# Minibinder variants against phenol hydroxylase subunit P4

The target was phenol hydroxylase subunit P4 from Actinomycetes.

Target sequence: MAVKALYDYDFPSADRAELFGDDQLVYVHWEGNPLFCSAACFRVPKALGFGEFVETVVGPWAASDPDFDPTAVRDWRVNGRPLDGSAEAPLTELGIGHKALLQFTA

Starting binder sequence: GRIFEVEADNPAWMAVMKDGELYEVDILERISDDLYRIELRSEKYPPLYGIAERINGRWYVYIN

Predicted complex (target, then binder):
């Protein structure tokens, strides 16, 4: 019976892109903050503007740290590369696709 | 062992940052609604193994 305990086949992958339609998952990591040593995962519309994403998703999450200063947020990277493009552009036009890793400093 | 507090609504969406690298969680076994055996996969390093546990609405990933 050991195989049944180790390999439960009732778990379909819950992070496949096709499950999210016009939404996607995005990981966000606040670099250098000792309180956030892992990446947060957010489900957001693909067409969400980057500035709106920062204000409405990242900000409320990061504000759980009482030292968070939204005016200090800088140095955005997408999958290790500096963010390139307009802050008004949708996430996907900035190269921020499904399960992309975003990092910032503050 | 190491313990990571993880923000995600679904345990299959979890990820941790370790040694500057993103490890994505893959569920190997559901033990209960609040306890999973997991594999952590990265692009650069061999997989890690551990558990994910939900305590008071928050997910915690424990690895060696």
């Amino acid at each position: 019976m050991a195989v049944k305990a180790l390999y439960d086949y009732d778990f379909p992958s819950a992070d496949r892109a096709e499950l999210f339609g016009d939404d996607q998952l995005v990981y966000v990591h606040w670099e250098g903050n000792p309180l956030f040593c892992s990446a947060a995962c957010f489900r957001v519309p693909k067409a969400l503007g980057f500035g709106e994403f920062v204000e409405t998703v990242v900000g409320p999450w990061a504000a759980s740290d009482p030292d968070f200063d939204p005016t200090a947020v800088r140095d955005w990277r997408v999958n290790g590369r500096p963010l390139d493009g307009s802050a008004e552009a949708p996430l996907t036009e900035l190269g921020i696709g499904h399960k992309a890793l975003l990092q910032f400093t503050a | 062992g190491r313990i990571f507090e993880v923000e995600a609504d679904n345990p299959a969406w979890m990820a941790v940052m370790k040694d500057g690298e993103l490890y994505e969680v893959d569920i190997l076994e559901r033990i209960s609604d609040d306890l999973y055996r997991i594999e952590l996969r990265s692009e650069k390093y061999p997989p890690l193994y551990g558990i994910a546990e939900r305590i008071n609405g928050r997910w915690y990933v424990y690895i060696n």

All structures and binding effects described here were computed, not measured.

Round 1. W13N replaced the binder's loop residue Trp13, which lay against target Asp15, Phe20, Leu25, Cys41 and Arg43, hydrogen-bonded to the Ala14 backbone and made a backbone hydrogen bond to Tyr27. In the W13N variant, the predicted bond with the target was weaker than in the starting design, which remained the baseline (the best design so far). Asn13 could not be placed reliably, and was probably too small and polar to cover the same surface.

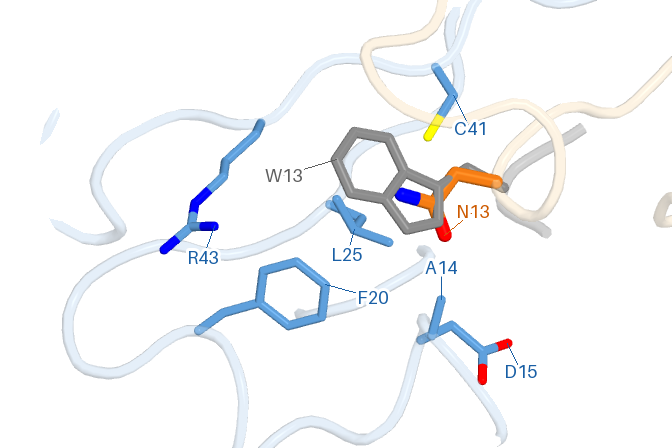
W13N, with the old side chain in gray, the new one in orange, and target Ala14, Asp15, Phe20, Leu25, Cys41 and Arg43 in blue. Each close-up shows one of several predicted models, with close polar atoms joined by dashes; a bond that most other predictions lack is treated as absent in the text.

Round 2. E7F changed the binder's loop residue Glu7, which touched target Ala40 and Trp61 and shared a backbone hydrogen bond with Cys41. The variant was expected to show stronger binding than the baseline, and E7F was carried forward. Phe7 kept those contacts and also reached target Phe42. An aromatic ring likely suited this nonpolar patch better than a carboxylate, which is costly to remove from water.

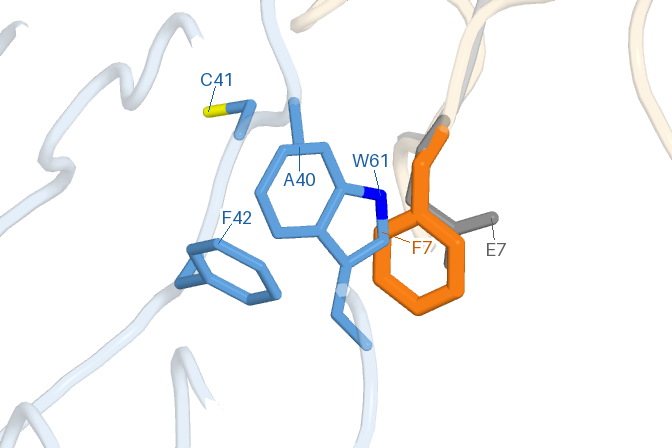
E7F with target Ala40, Cys41, Phe42 and Trp61.

Round 3. W13F put a smaller ring in place of binder Trp13, which still bonded to the target's Ala14 backbone and covered the patch around Phe20 and Leu25. Predicted binding went down sharply. No dependable binding mode emerged, suggesting that aromatic character was not enough without the indole's size or its hydrogen-bonding NH.

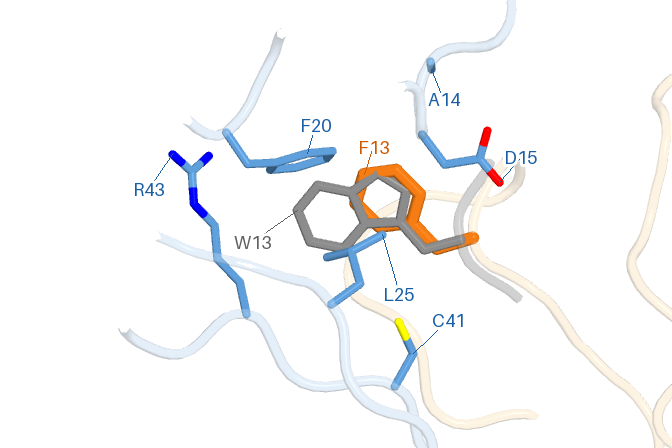
W13F among target Ala14, Phe20, Leu25 and Arg43.

Round 4. D9E/N10R altered the binder loop where Asp9 had no lasting target contact and Asn10 only grazed target Ala14. In this variant, the modelled bond with the target was far stronger than in the baseline, and both replacements joined E7F in the new baseline. Neither Glu9 nor Arg10 engaged the target consistently. Elsewhere, backbone hydrogen bonds formed between binder Glu5 and target Ser38 and between binder Phe7 and target Ala39. Binder Ala15 lost a backbone hydrogen bond to target Ser38, and binder Met17 lost contact with target Ala39. The loop may have settled into a shape that paired better with the target backbone, but the effects of the two replacements could not be separated.

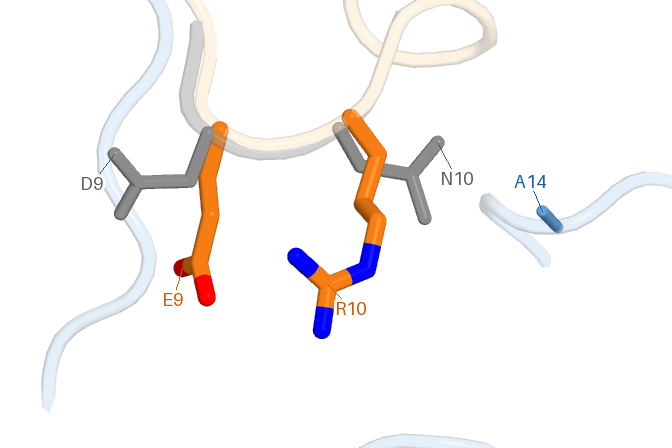
D9E/N10R with target Ala14.

Round 5. W13V placed a short, branched side chain where binder Trp13 spanned target Asp15, Phe20, Leu25, Cys41 and Arg43. The variant was predicted to show much weaker binding than the baseline. Its position on the target was uncertain. Valine, though hydrophobic, presumably could not reach across the patch.

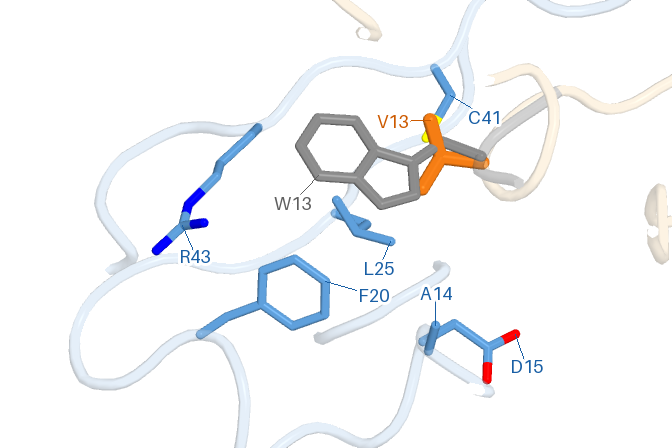
W13V with target Asp15, Phe20, Leu25, Cys41 and Arg43.

Round 6. W13M exchanged the same binder tryptophan, with its broad contact and its hydrogen bond to target Ala14, for methionine. Computed binding fell steeply, and no trustworthy contacts could be assigned to Met13. A flexible nonpolar chain was probably a poor substitute for a flat, rigid ring carrying a hydrogen-bond donor.

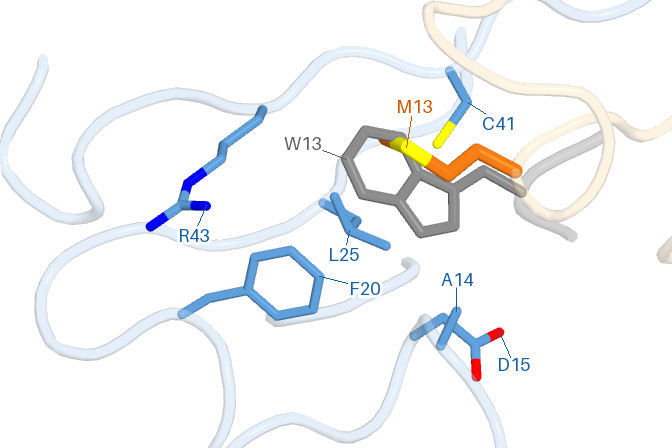
W13M beside target Ala14, Phe20, Leu25 and Cys41.

Round 7. W13Q introduced an amide where binder Trp13 met target Ala14, Phe20 and their neighbours. In the W13Q variant, the predicted bond with the target was far weaker than in the baseline. The complex had no well-defined arrangement. Glutamine can donate a hydrogen bond, so that ability apparently did not suffice without the indole's shape and nonpolar surface.

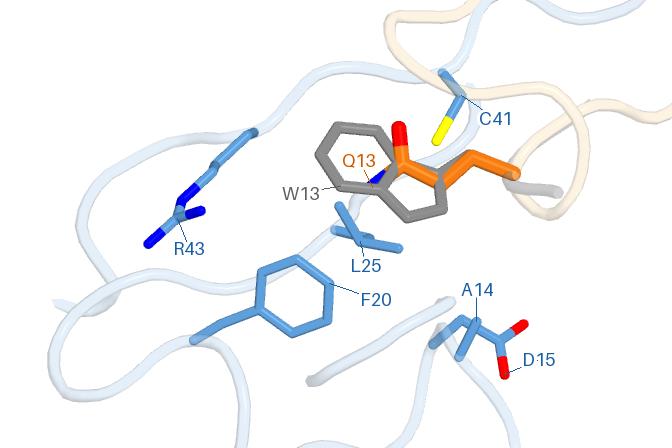
W13Q with target Ala14, Asp15, Phe20 and Leu25.

Round 8. V6Y enlarged the binder's loop residue Val6, which lightly brushed target Cys37, Ser38 and Ala39. The variant was expected to bind much more weakly than the baseline. Tyr6 could not be located with certainty. Its ring may have disturbed the backbone pairing that binder Glu5 and Phe7 made on either side.

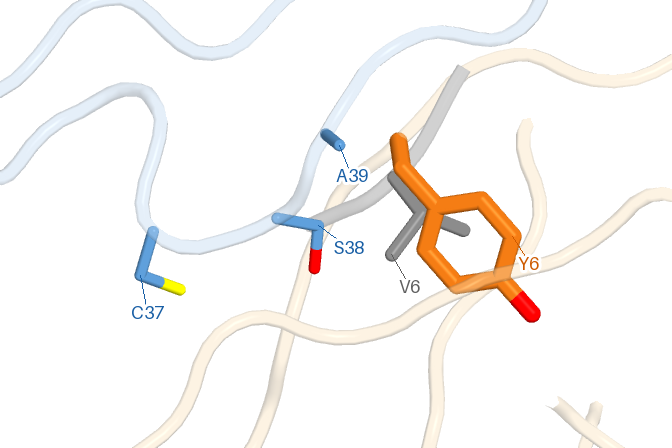
V6Y alongside target Cys37, Ser38 and Ala39.

Round 9. A8E added length and negative charge at the binder's loop residue Ala8, which had only marginal contact with target Cys41. Predicted binding dropped a long way, and the model gave no reliable placement. There may have been too little room or water for a glutamate so close to the paired backbones.

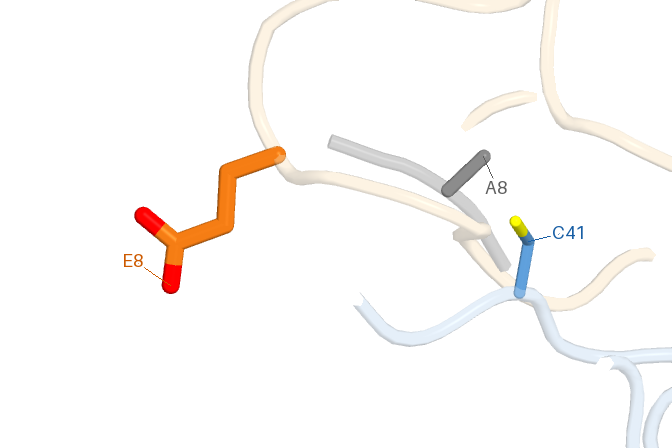
A8E laid onto the baseline's pose, with target Cys41.

Round 10. F7L/A15W changed binder Phe7, which rested on target Ala40, Phe42 and Trp61, and binder Ala15, which faced target Tyr27 from the second strand. In this variant, the computed bond with the target was much weaker than in the baseline. Neither new residue had dependable contacts. Losing the ring at position 7, crowding position 15, or both could have been responsible.

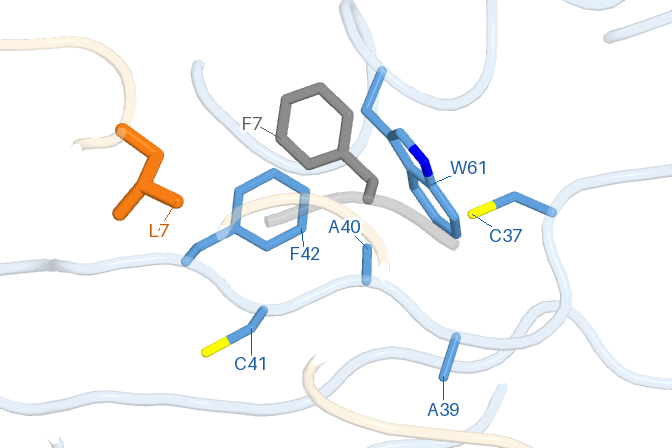
F7L laid onto the baseline's pose, with target Ala40, Phe42, Trp61 and nearby residues.

Round 11. E24W replaced Glu24 in the binder's third strand, which formed a salt bridge with target Lys99, touched Tyr27 and sat near the like-charged Asp15. The variant was predicted to show far weaker binding than the baseline. Trp24 leaned against target Tyr27 and Lys99, but the salt bridge was gone and the binder shifted. Binder Trp13 regained its backbone hydrogen bond to target Tyr27, while binder Glu5 and Phe7 lost theirs to target Ser38 and Ala39. These losses likely outweighed any relief from charge repulsion.

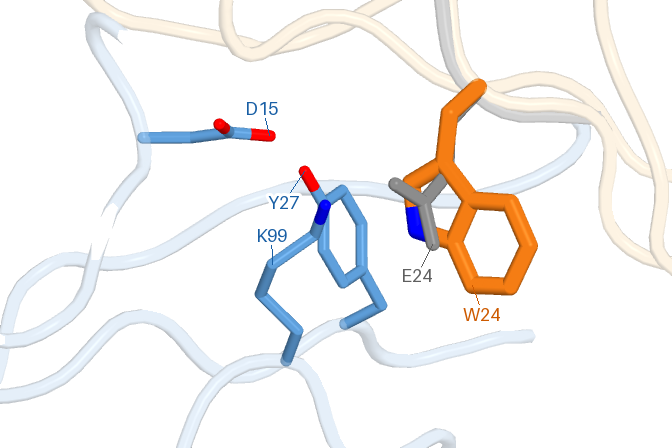
E24W with target Asp15, Tyr27 and Lys99.

Round 12. F7M removed the ring of binder Phe7, which contacted target Ala40, Phe42 and Trp61 while its backbone paired with Ala39 and Cys41. Modelled binding went down markedly, leaving no clear bound arrangement. Since methionine is also nonpolar, the result suggested that the target's aromatic residues favored a rigid aromatic partner.

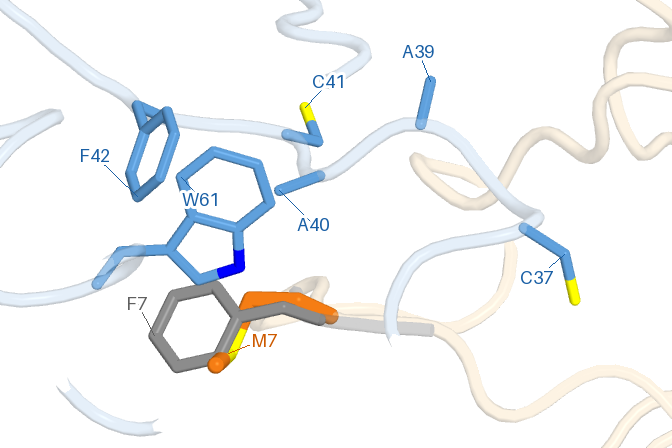
F7M near target Ala39, Ala40, Cys41, Phe42 and Trp61.

Round 13. A15T put a branched, hydroxyl-bearing side chain where binder Ala15 met target Tyr27. In the A15T variant, the predicted bond with the target was far weaker than in the baseline. The contacts of Thr15 remained unresolved. The binder strand may have lain too close to the target to admit much more than a methyl group.

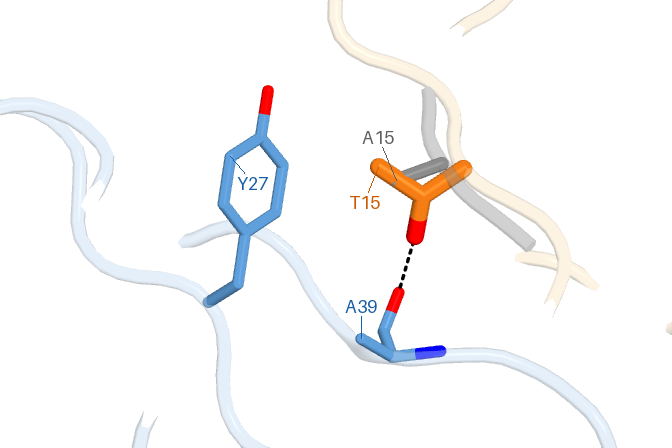
A15T with target Tyr27 and Ala39.

Round 14. E5K/L22Q reversed the charge of binder Glu5, which touched target Cys37 and paired with the Ser38 backbone, and put a polar residue at binder Leu22, which lay against target Tyr27 and Leu101. The variant was expected to show much weaker binding than the baseline. It could not be positioned reliably. Disturbance of the first strand and loss of nonpolar contact on the third were both plausible causes.

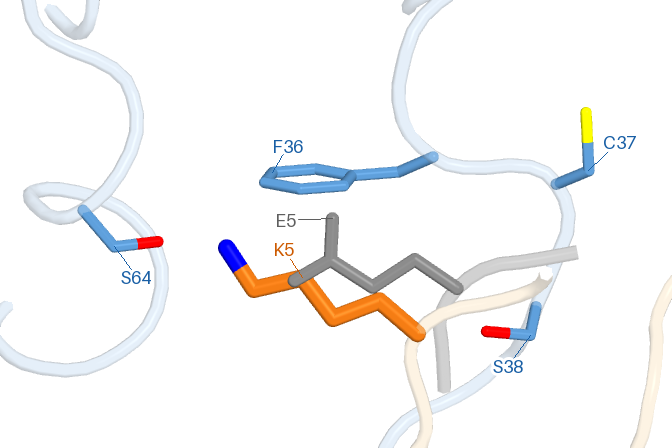
E5K with target Phe36, Cys37, Ser38 and Ser64.

Round 15. E5D shortened binder Glu5, next to target Cys37 and Ser38, while preserving its charge. Predicted binding fell sharply. Asp5 only skimmed target Ser38, without the backbone hydrogen bond or the Cys37 contact. Binder Phe4 also lost contact with target Ser38, and binder Phe7 and Met17 lost backbone hydrogen bonds to target Ala39 and Ser38, respectively. Aspartate's shorter reach and poorer fit to strand geometry may have loosened this whole edge.

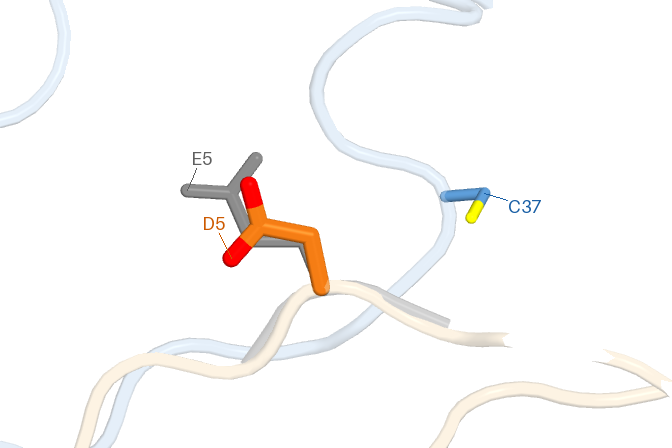
E5D beside target Cys37.

Round 16. F4S/A15E replaced binder Phe4, which rested against target Ser38, and binder Ala15, which touched target Tyr27. In this variant, the modelled bond with the target was far weaker than in the baseline. No credible placement was found. Serine may have removed useful packing, and glutamate may have forced a charge into a tight space, but neither was tested alone.

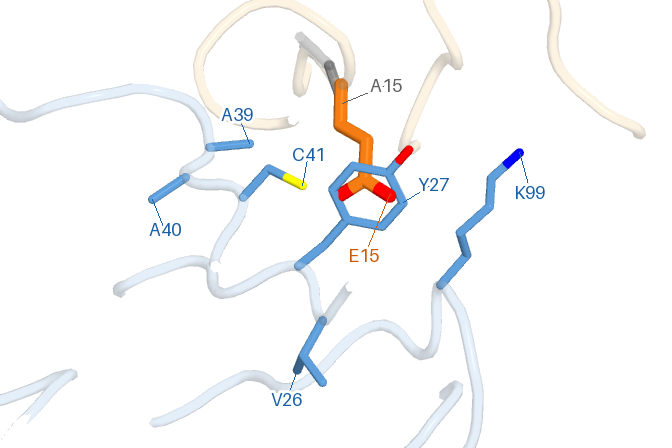
A15E laid onto the baseline's pose, with target Tyr27, Ala39, Cys41, Lys99 and nearby residues.

Round 17. F7I/M17Y changed binder Phe7, beside target Phe42 and Trp61, and binder Met17, a second-strand residue that contacted target His29, Ser38 and Leu101. The variant was predicted to bind much more weakly than the baseline. Its interface was too uncertain to describe. The missing ring at position 7 could have contributed, as could the bulk of Tyr17.

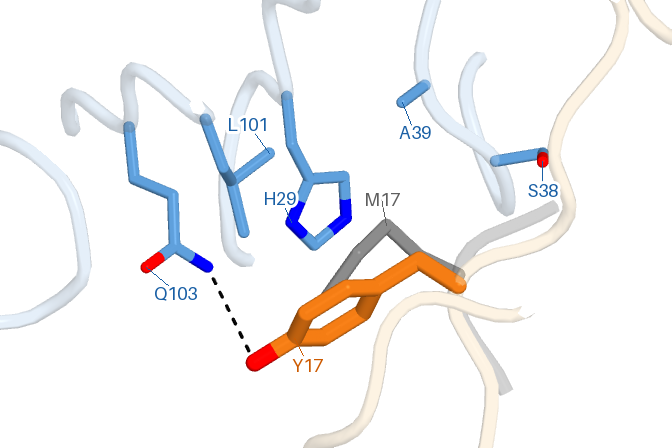
M17Y with target His29, Ser38, Ala39, Leu101 and Gln103.

Round 18. M17I changed only binder Met17, which touched target His29, Ser38 and Leu101 and made a backbone hydrogen bond to Ser38. Computed binding went down greatly. Ile17 nevertheless kept all these interactions and also touched target Ala39, so the contacts did not explain the result.

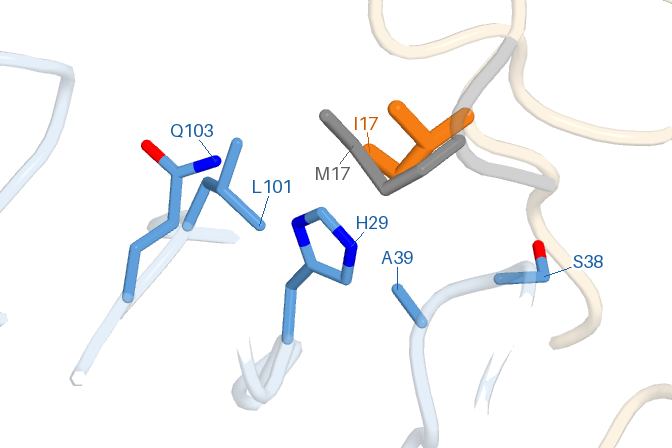
M17I among target His29, Ser38, Ala39, Leu101 and Gln103.

Round 19. A15E/E24Q added a charge at binder Ala15, against target Tyr27, and removed one at binder Glu24, the salt-bridge partner of target Lys99. In this variant, the predicted bond with the target was far weaker than in the baseline. Neither residue could be placed with confidence. Crowding at position 15, loss of the salt bridge, or both may have accounted for the drop.

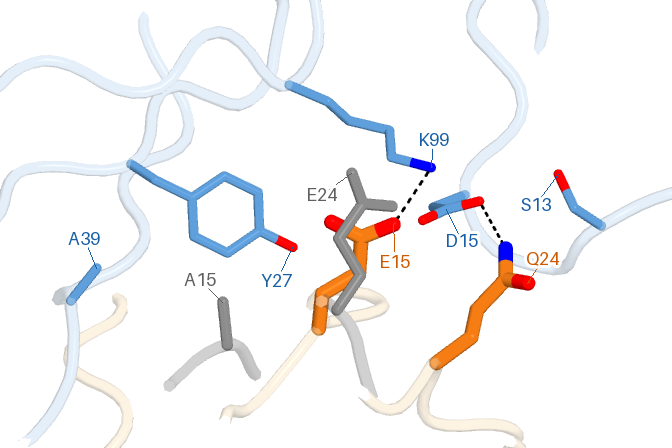
A15E/E24Q with target Asp15, Tyr27, Ala39 and Lys99.

The best design overall was E7F/D9E/N10R, the baseline set in round 4. Its interface was modelled with confidence, and its predicted binding was far stronger than that of the starting design.

Final binder sequence: GRIFEVFAERPAWMAVMKDGELYEVDILERISDDLYRIELRSEKYPPLYGIAERINGRWYVYIN

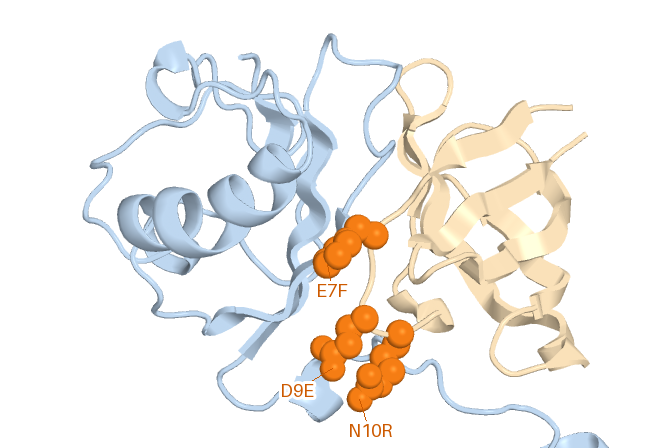
The final complex, with the target in pale blue, the binder in pale orange and the side chains that differ from the start as orange spheres.

The predictions favored a binder with aromatic anchors at positions 7 and 13. Trp13 covered the target patch around Phe20 and Leu25 and bonded to the Ala14 backbone, and Asn, Phe, Val, Met and Gln all fared worse there. Phe7 suited target Ala40, Phe42 and Trp61 better than Glu or Met did. The preferred design also paired the backbones of binder Glu5 and Phe7 with target Ser38, Ala39 and Cys41. This pairing grew when the binder loop gained Glu9 and Arg10 together, although neither held the target directly.

Around these anchors, the predictions favored a small Ala15 against target Tyr27, an unbranched Met17 near target His29 and Leu101, and an acidic Glu24 opposite target Lys99. Binder Phe4 and Leu22 supplied further packing, but were changed only alongside other residues, so their individual importance remained open. The changes to avoid were smaller or nonaromatic anchors, Asp at binder position 5, Ile at 17, Trp at 24, and added bulk at 6, 8 or 15, where even residues with little target contact appeared to have scant room to grow.